Biochemist: The starting design is a 64-residue minibinder: MLSEEELEYMLRNLRRAINTAARLMGSASDREELRRFLRAAIRLIRAYRRLRRELDEARERRQQ

Its target is a gamma-glutamylcyclotransferase family protein from Gemmataceae: MKWLFVYGSLRRGQENHHWLAGQRFQGEAVTRKCYRLVQHAGYPALVVAKSEQEAQTIAGEVWEVTEECLAALDAFEEVPRLYVRQSVCLADSWPQEVEAYFLSPQQADWAAGNKMPQGKSAKSV

How do they sit together?

Structural biologist: All structures and binding outcomes here are computed predictions, not experimental measurements. The binder lays two helices against the target. In the first, N13, L14, R16, A17 and T20 cover the target's helical alanines A71, A72 and A75, while Y9 hydrogen-bonds to D74. In the second, R36, F37, A40 and L44 meet the target's H18 and W19. The binder's L2, E6, M10 and E54 gather around a target loop carrying P80 and R81.

Biochemist: What does L2F do to the binder?

Structural biologist: L2, in the binder's opening loop, rests against the target's R81. With phenylalanine, computed binding goes down sharply. The mutant cannot be placed reliably on the target, so there are no contacts to explain the drop.

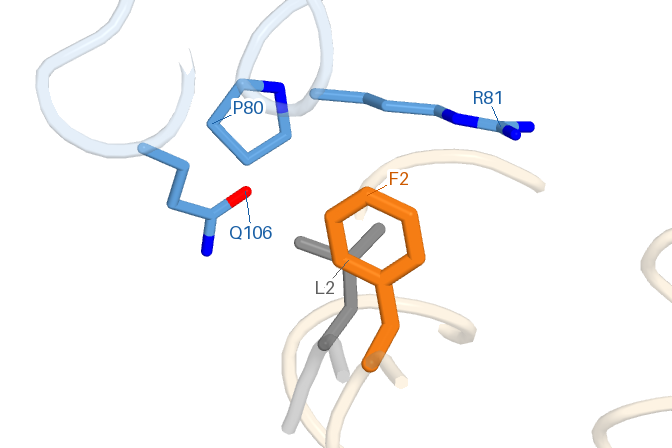
L2F near the target's P80 and R81, with the old side chain gray, the new one orange and target residues blue. Throughout, dashed lines are the polar contacts of just the one model drawn; the text follows the consensus of the predictions, so the two can differ.

Biochemist: And L44F, in the second helix?

Structural biologist: L44 lies against the target's W19. The mutation is predicted to be helpful, and this mutant becomes the parent sequence for what follows. F44 keeps W19 and also reaches the target's A75 and F76, while the binder's F37 gains contact with W19. The larger ring probably fills this hydrophobic patch more completely.

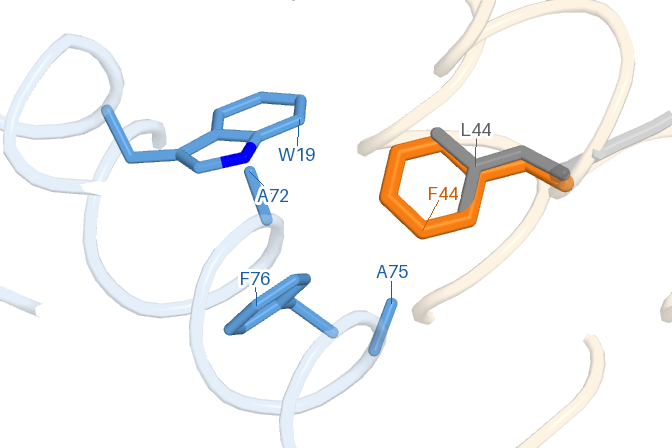
L44F with the target's W19, A72, A75 and F76.

Biochemist: What about L51T, farther along that helix?

Structural biologist: L51 only grazes the target's R81. Computed binding goes up, so the parent sequence now carries L44F+L51T. T51 has no consistent contact with the target, leaving the gain unexplained by contacts. Possibly a smaller, polar residue suits these charged surroundings.

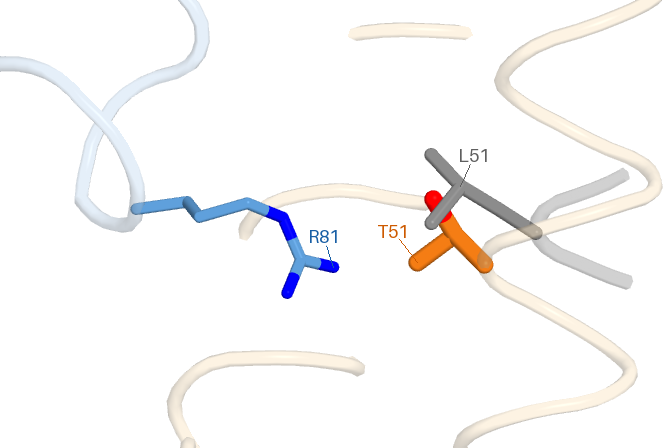
L51T with the target's R81.

Biochemist: How does R16A fare?

Structural biologist: In the current parent sequence, R16 on the first helix leans on the target's A71. Shortening it is predicted to be harmless, but offers no gain and is not kept. Alanine just brushes A71, suggesting that the long side chain contributes little here.

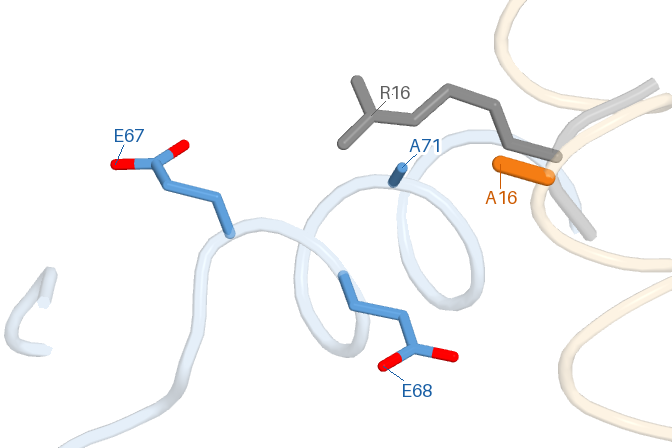
R16A with the target's E67, E68 and A71.

Biochemist: Back in the opening loop, what happens with L2W?

Structural biologist: This again replaces the leucine against the target's R81. It is predicted to be very harmful, and leucine stays. W2 touches P80 and R81, and the binder's T51 hydrogen-bonds to R81, but its R50 comes close to that same positive charge. The binder's E6, Y9 and N13 also lose P80, V79 and A75, respectively. Taken with L2F, this suggests that an aromatic ring here disturbs how the binder sits.

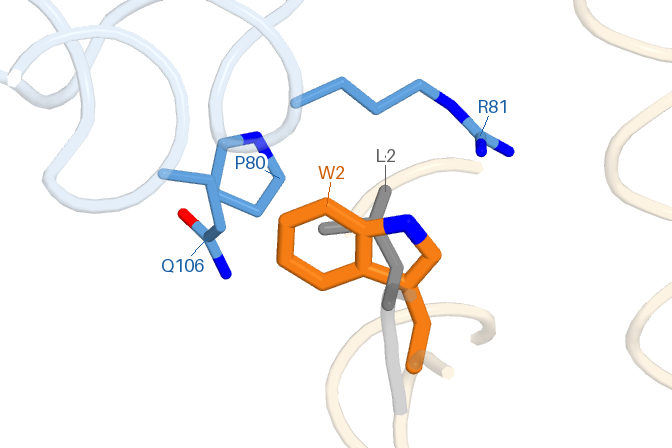
L2W with the target's P80, R81 and Q106.

Biochemist: What does E54Y change?

Structural biologist: E54, on the second helix, forms a salt bridge with the target's R81. Computed binding goes down steeply with tyrosine, so glutamate is retained. Y54 finds no stable partner on the target. The likely cost is the lost charge pairing, which a neutral ring cannot supply.

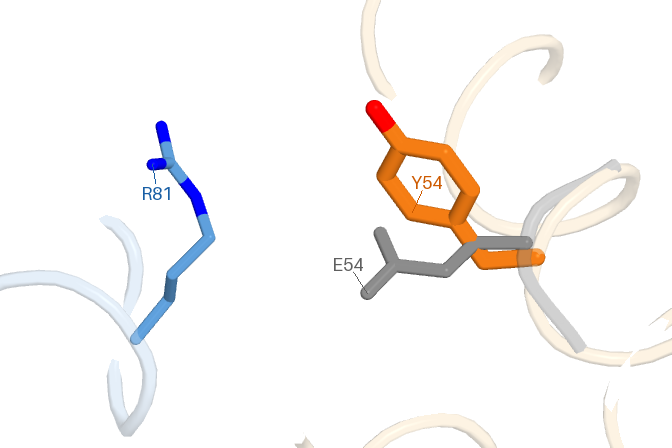
E54Y with the target's R81.

Biochemist: And R36L?

Structural biologist: R36, early in the second helix, sits against the target's H18. Computed binding is essentially unchanged, and the parent sequence keeps arginine. Leucine also touches H18, so this contact probably depends more on the side chain's carbon atoms than on its charge.

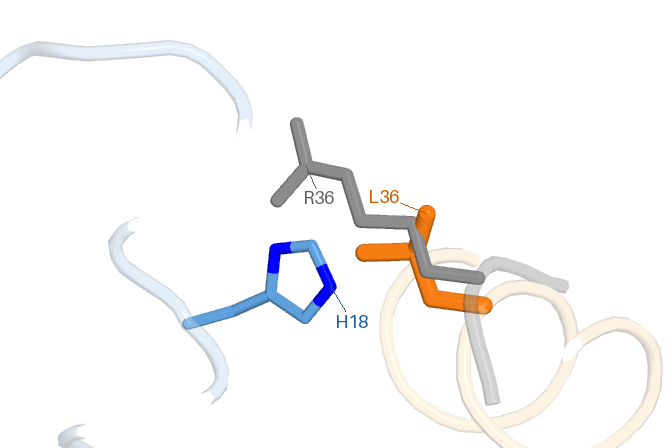
R36L with the target's H18.

Biochemist: What comes of reversing a charge with E6R?

Structural biologist: E6, early in the first helix, contacts the target's P80. The reversal is predicted to be strongly harmful and is dropped. R6 still touches P80, while the binder's N13 loses A75. A positive charge may be unwelcome near the target's R81, though the contacts show no direct repulsion.

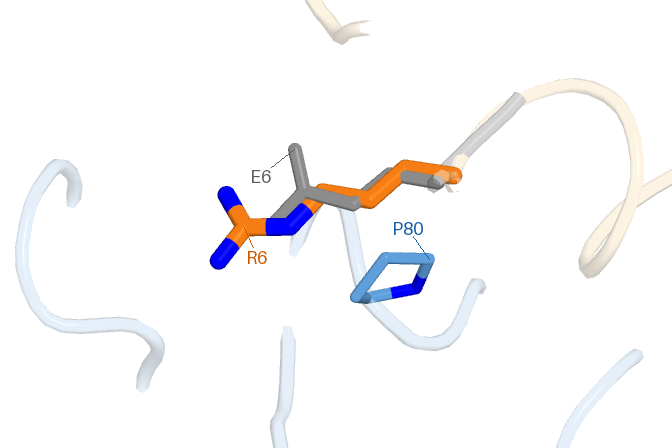
E6R with the target's P80.

Biochemist: What about E6Q?

Structural biologist: Here the glutamate against the target's P80 becomes a neutral amide. This is predicted to be harmless, with no gain to carry forward. Q6 holds P80, so the negative charge appears dispensable. The binder's N13 loses A75 here too, so that loss alone is unlikely to explain E6R.

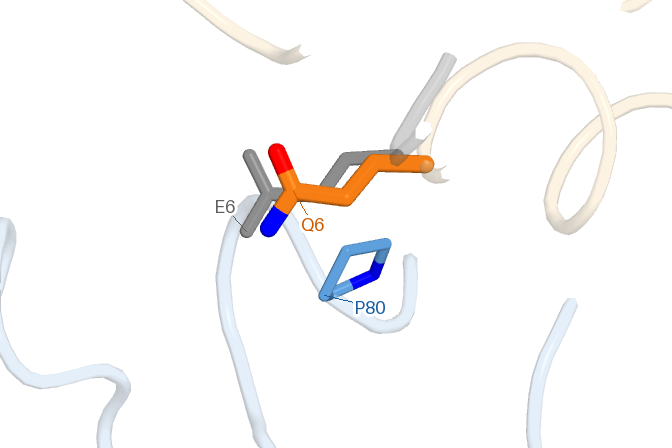
E6Q with the target's P80.

Biochemist: One helical turn along, how does Y9N do?

Structural biologist: Y9 hydrogen-bonds to the target's D74 and lies against V79. Computed binding goes down a long way, and tyrosine stays. N9 makes no lasting target contact, the binder's E6 loses P80, and its N13 and L14 both lose A75. Asparagine can form hydrogen bonds, but probably lacks the reach and ring surface to hold this helix in place.

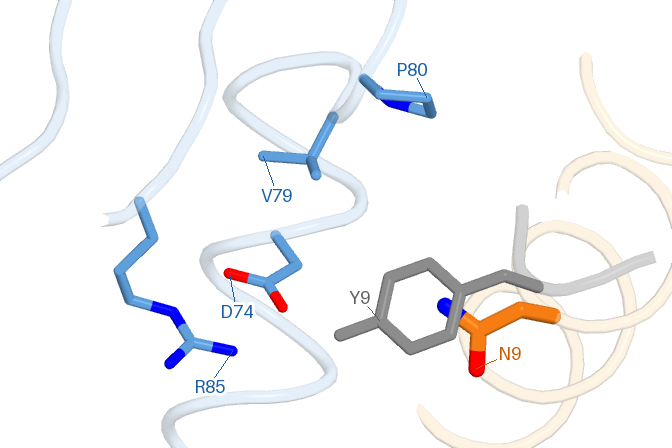
Y9N with the target's D74, V79, P80 and R85.

Biochemist: And E6L?

Structural biologist: The glutamate beside the target's P80 now gives way to a hydrophobic residue. The mutation is predicted to be very harmful and is discarded. L6 fails to hold P80, the binder's Y9 loses V79, and its N13 and L14 leave A75, with N13 touching A71 instead. Leucine's branched, nonpolar side chain may suit this edge poorly and shift the helix.

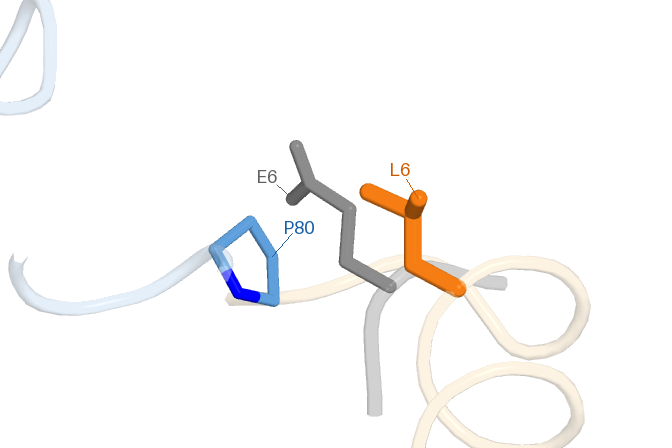
E6L with the target's P80.

Biochemist: How does E6D compare?

Structural biologist: It shortens the side chain touching the target's P80 while preserving its charge. Computed binding holds about level, so E6 remains in the parent sequence. D6 keeps the P80 contact. Together, the mutants suggest that this position accepts acidic or neutral polar residues of modest size.

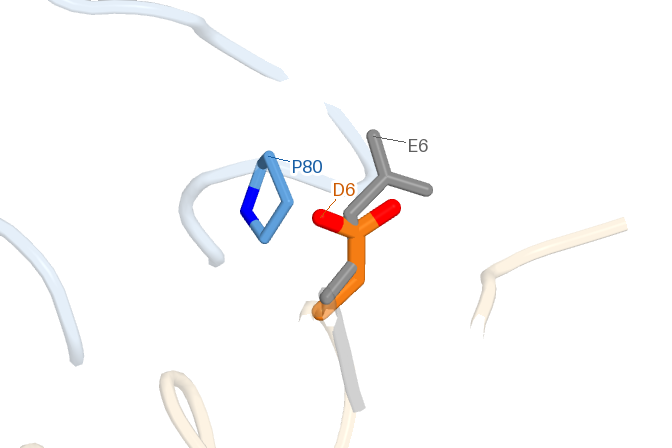
E6D with the target's P80.

Biochemist: What happens with A17V?

Structural biologist: A17, on the first helix, faces the target's A72. With valine, computed binding goes down heavily, so alanine is kept. V17 touches W19, A72 and A75, and the binder's N13 gains A71, but its T20 loses A72 and its F37 loses W19. The added bulk probably wedges closely fitting surfaces apart, and valine is also less suited to a helix.

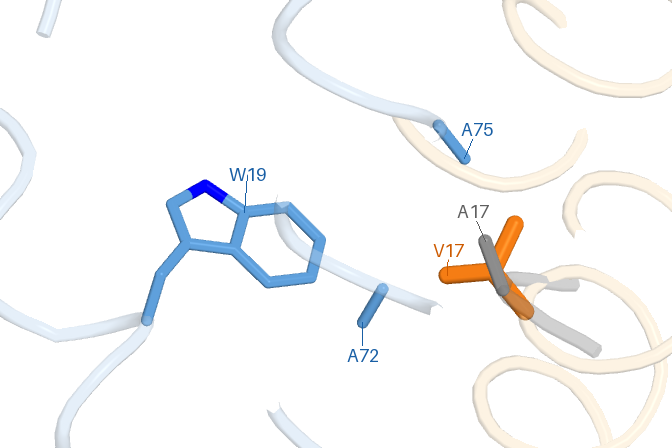
A17V with the target's W19, A72 and A75.

Biochemist: And F37V?

Structural biologist: F37, on the second helix, covers the target's H18 and W19. Computed binding goes up, and F37V joins L44F+L51T in the parent sequence. V37 keeps only H18, but the binder's N13, R16 and T20 gain packing against A71, E68 and W19, respectively, while its Y9 loses V79. Removing the ring may let the first helix settle closer to W19.

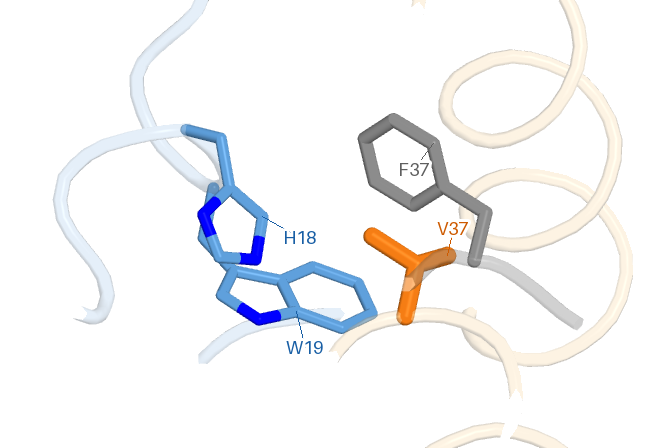
F37V with the target's H18 and W19.

Biochemist: What does T20R do?

Structural biologist: T20, on the first helix, now nestles against the target's W19 and A72. Arginine is predicted to be highly harmful and is not adopted. It hydrogen-bonds to the target's backbone at W19 and A21 and touches C69 and A72. Those contacts do not explain the drop, but confining a long, charged side chain may cost more than they repay.

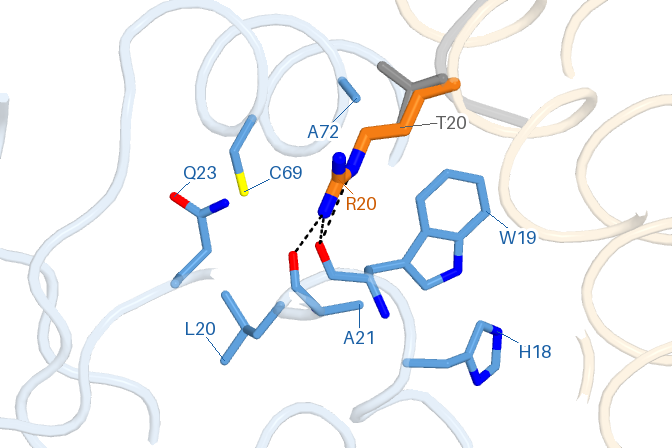
T20R with target residues including W19, A21, C69 and A72.

Biochemist: How about M10W?

Structural biologist: M10, also on the first helix, lies across the target's P80 and R81. Computed binding goes down greatly, and methionine stays. W10 contacts D74, V79 and P80. The binder's N13 gains a hydrogen bond to the backbone of A71, and its R23 a salt bridge with E68. However, its L2 loses R81, E6 loses P80, and Y9 loses the hydrogen bond to D74. The rigid ring seems to displace its neighbors.

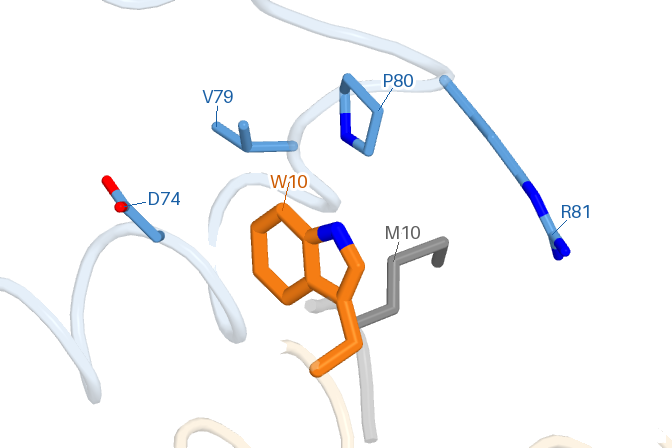
M10W with the target's D74, V79, P80 and R81.

Biochemist: Which design comes out best overall?

Structural biologist: It is F37V+L44F+L51T, with a confidently modelled interface and computed binding far above that of the starting design: MLSEEELEYMLRNLRRAINTAARLMGSASDREELRRVLRAAIRFIRAYRRTRRELDEARERRQQ

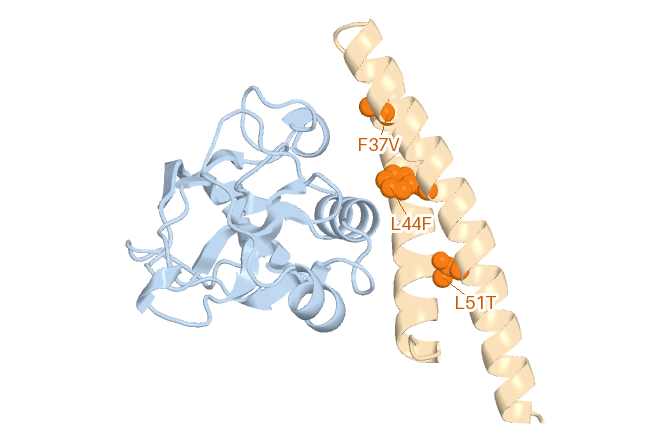
The final complex, with the target pale blue, the binder pale orange and the side chains of F37V+L44F+L51T as orange spheres.

Biochemist: So what does this target want from a binder?

Structural biologist: The predictions favor hydrophobic residues of well-matched size around the target's H18, W19 and alanine-rich helix. On the binder, that means phenylalanine at 44 to span W19, A75 and F76, valine rather than phenylalanine at 37, and small residues at 17 and 20.

Toward the target's D74, P80 and R81, they favor tyrosine at binder position 9 for its hydrogen bond, glutamate at 54 for its salt bridge, leucine at 2 and flexible methionine at 10. Position 6 accepts glutamate, aspartate or glutamine. Threonine is preferred to leucine at 51 without a steady contact, while 16 tolerates alanine and 36 leucine.

They disfavor aromatics at 2, tryptophan at 10, valine at 17, arginine at 6 or 20, leucine at 6, and giving up Y9 or E54. Extra contacts from a larger side chain appear to help only when its neighbors keep their own fit and its chemistry suits the site.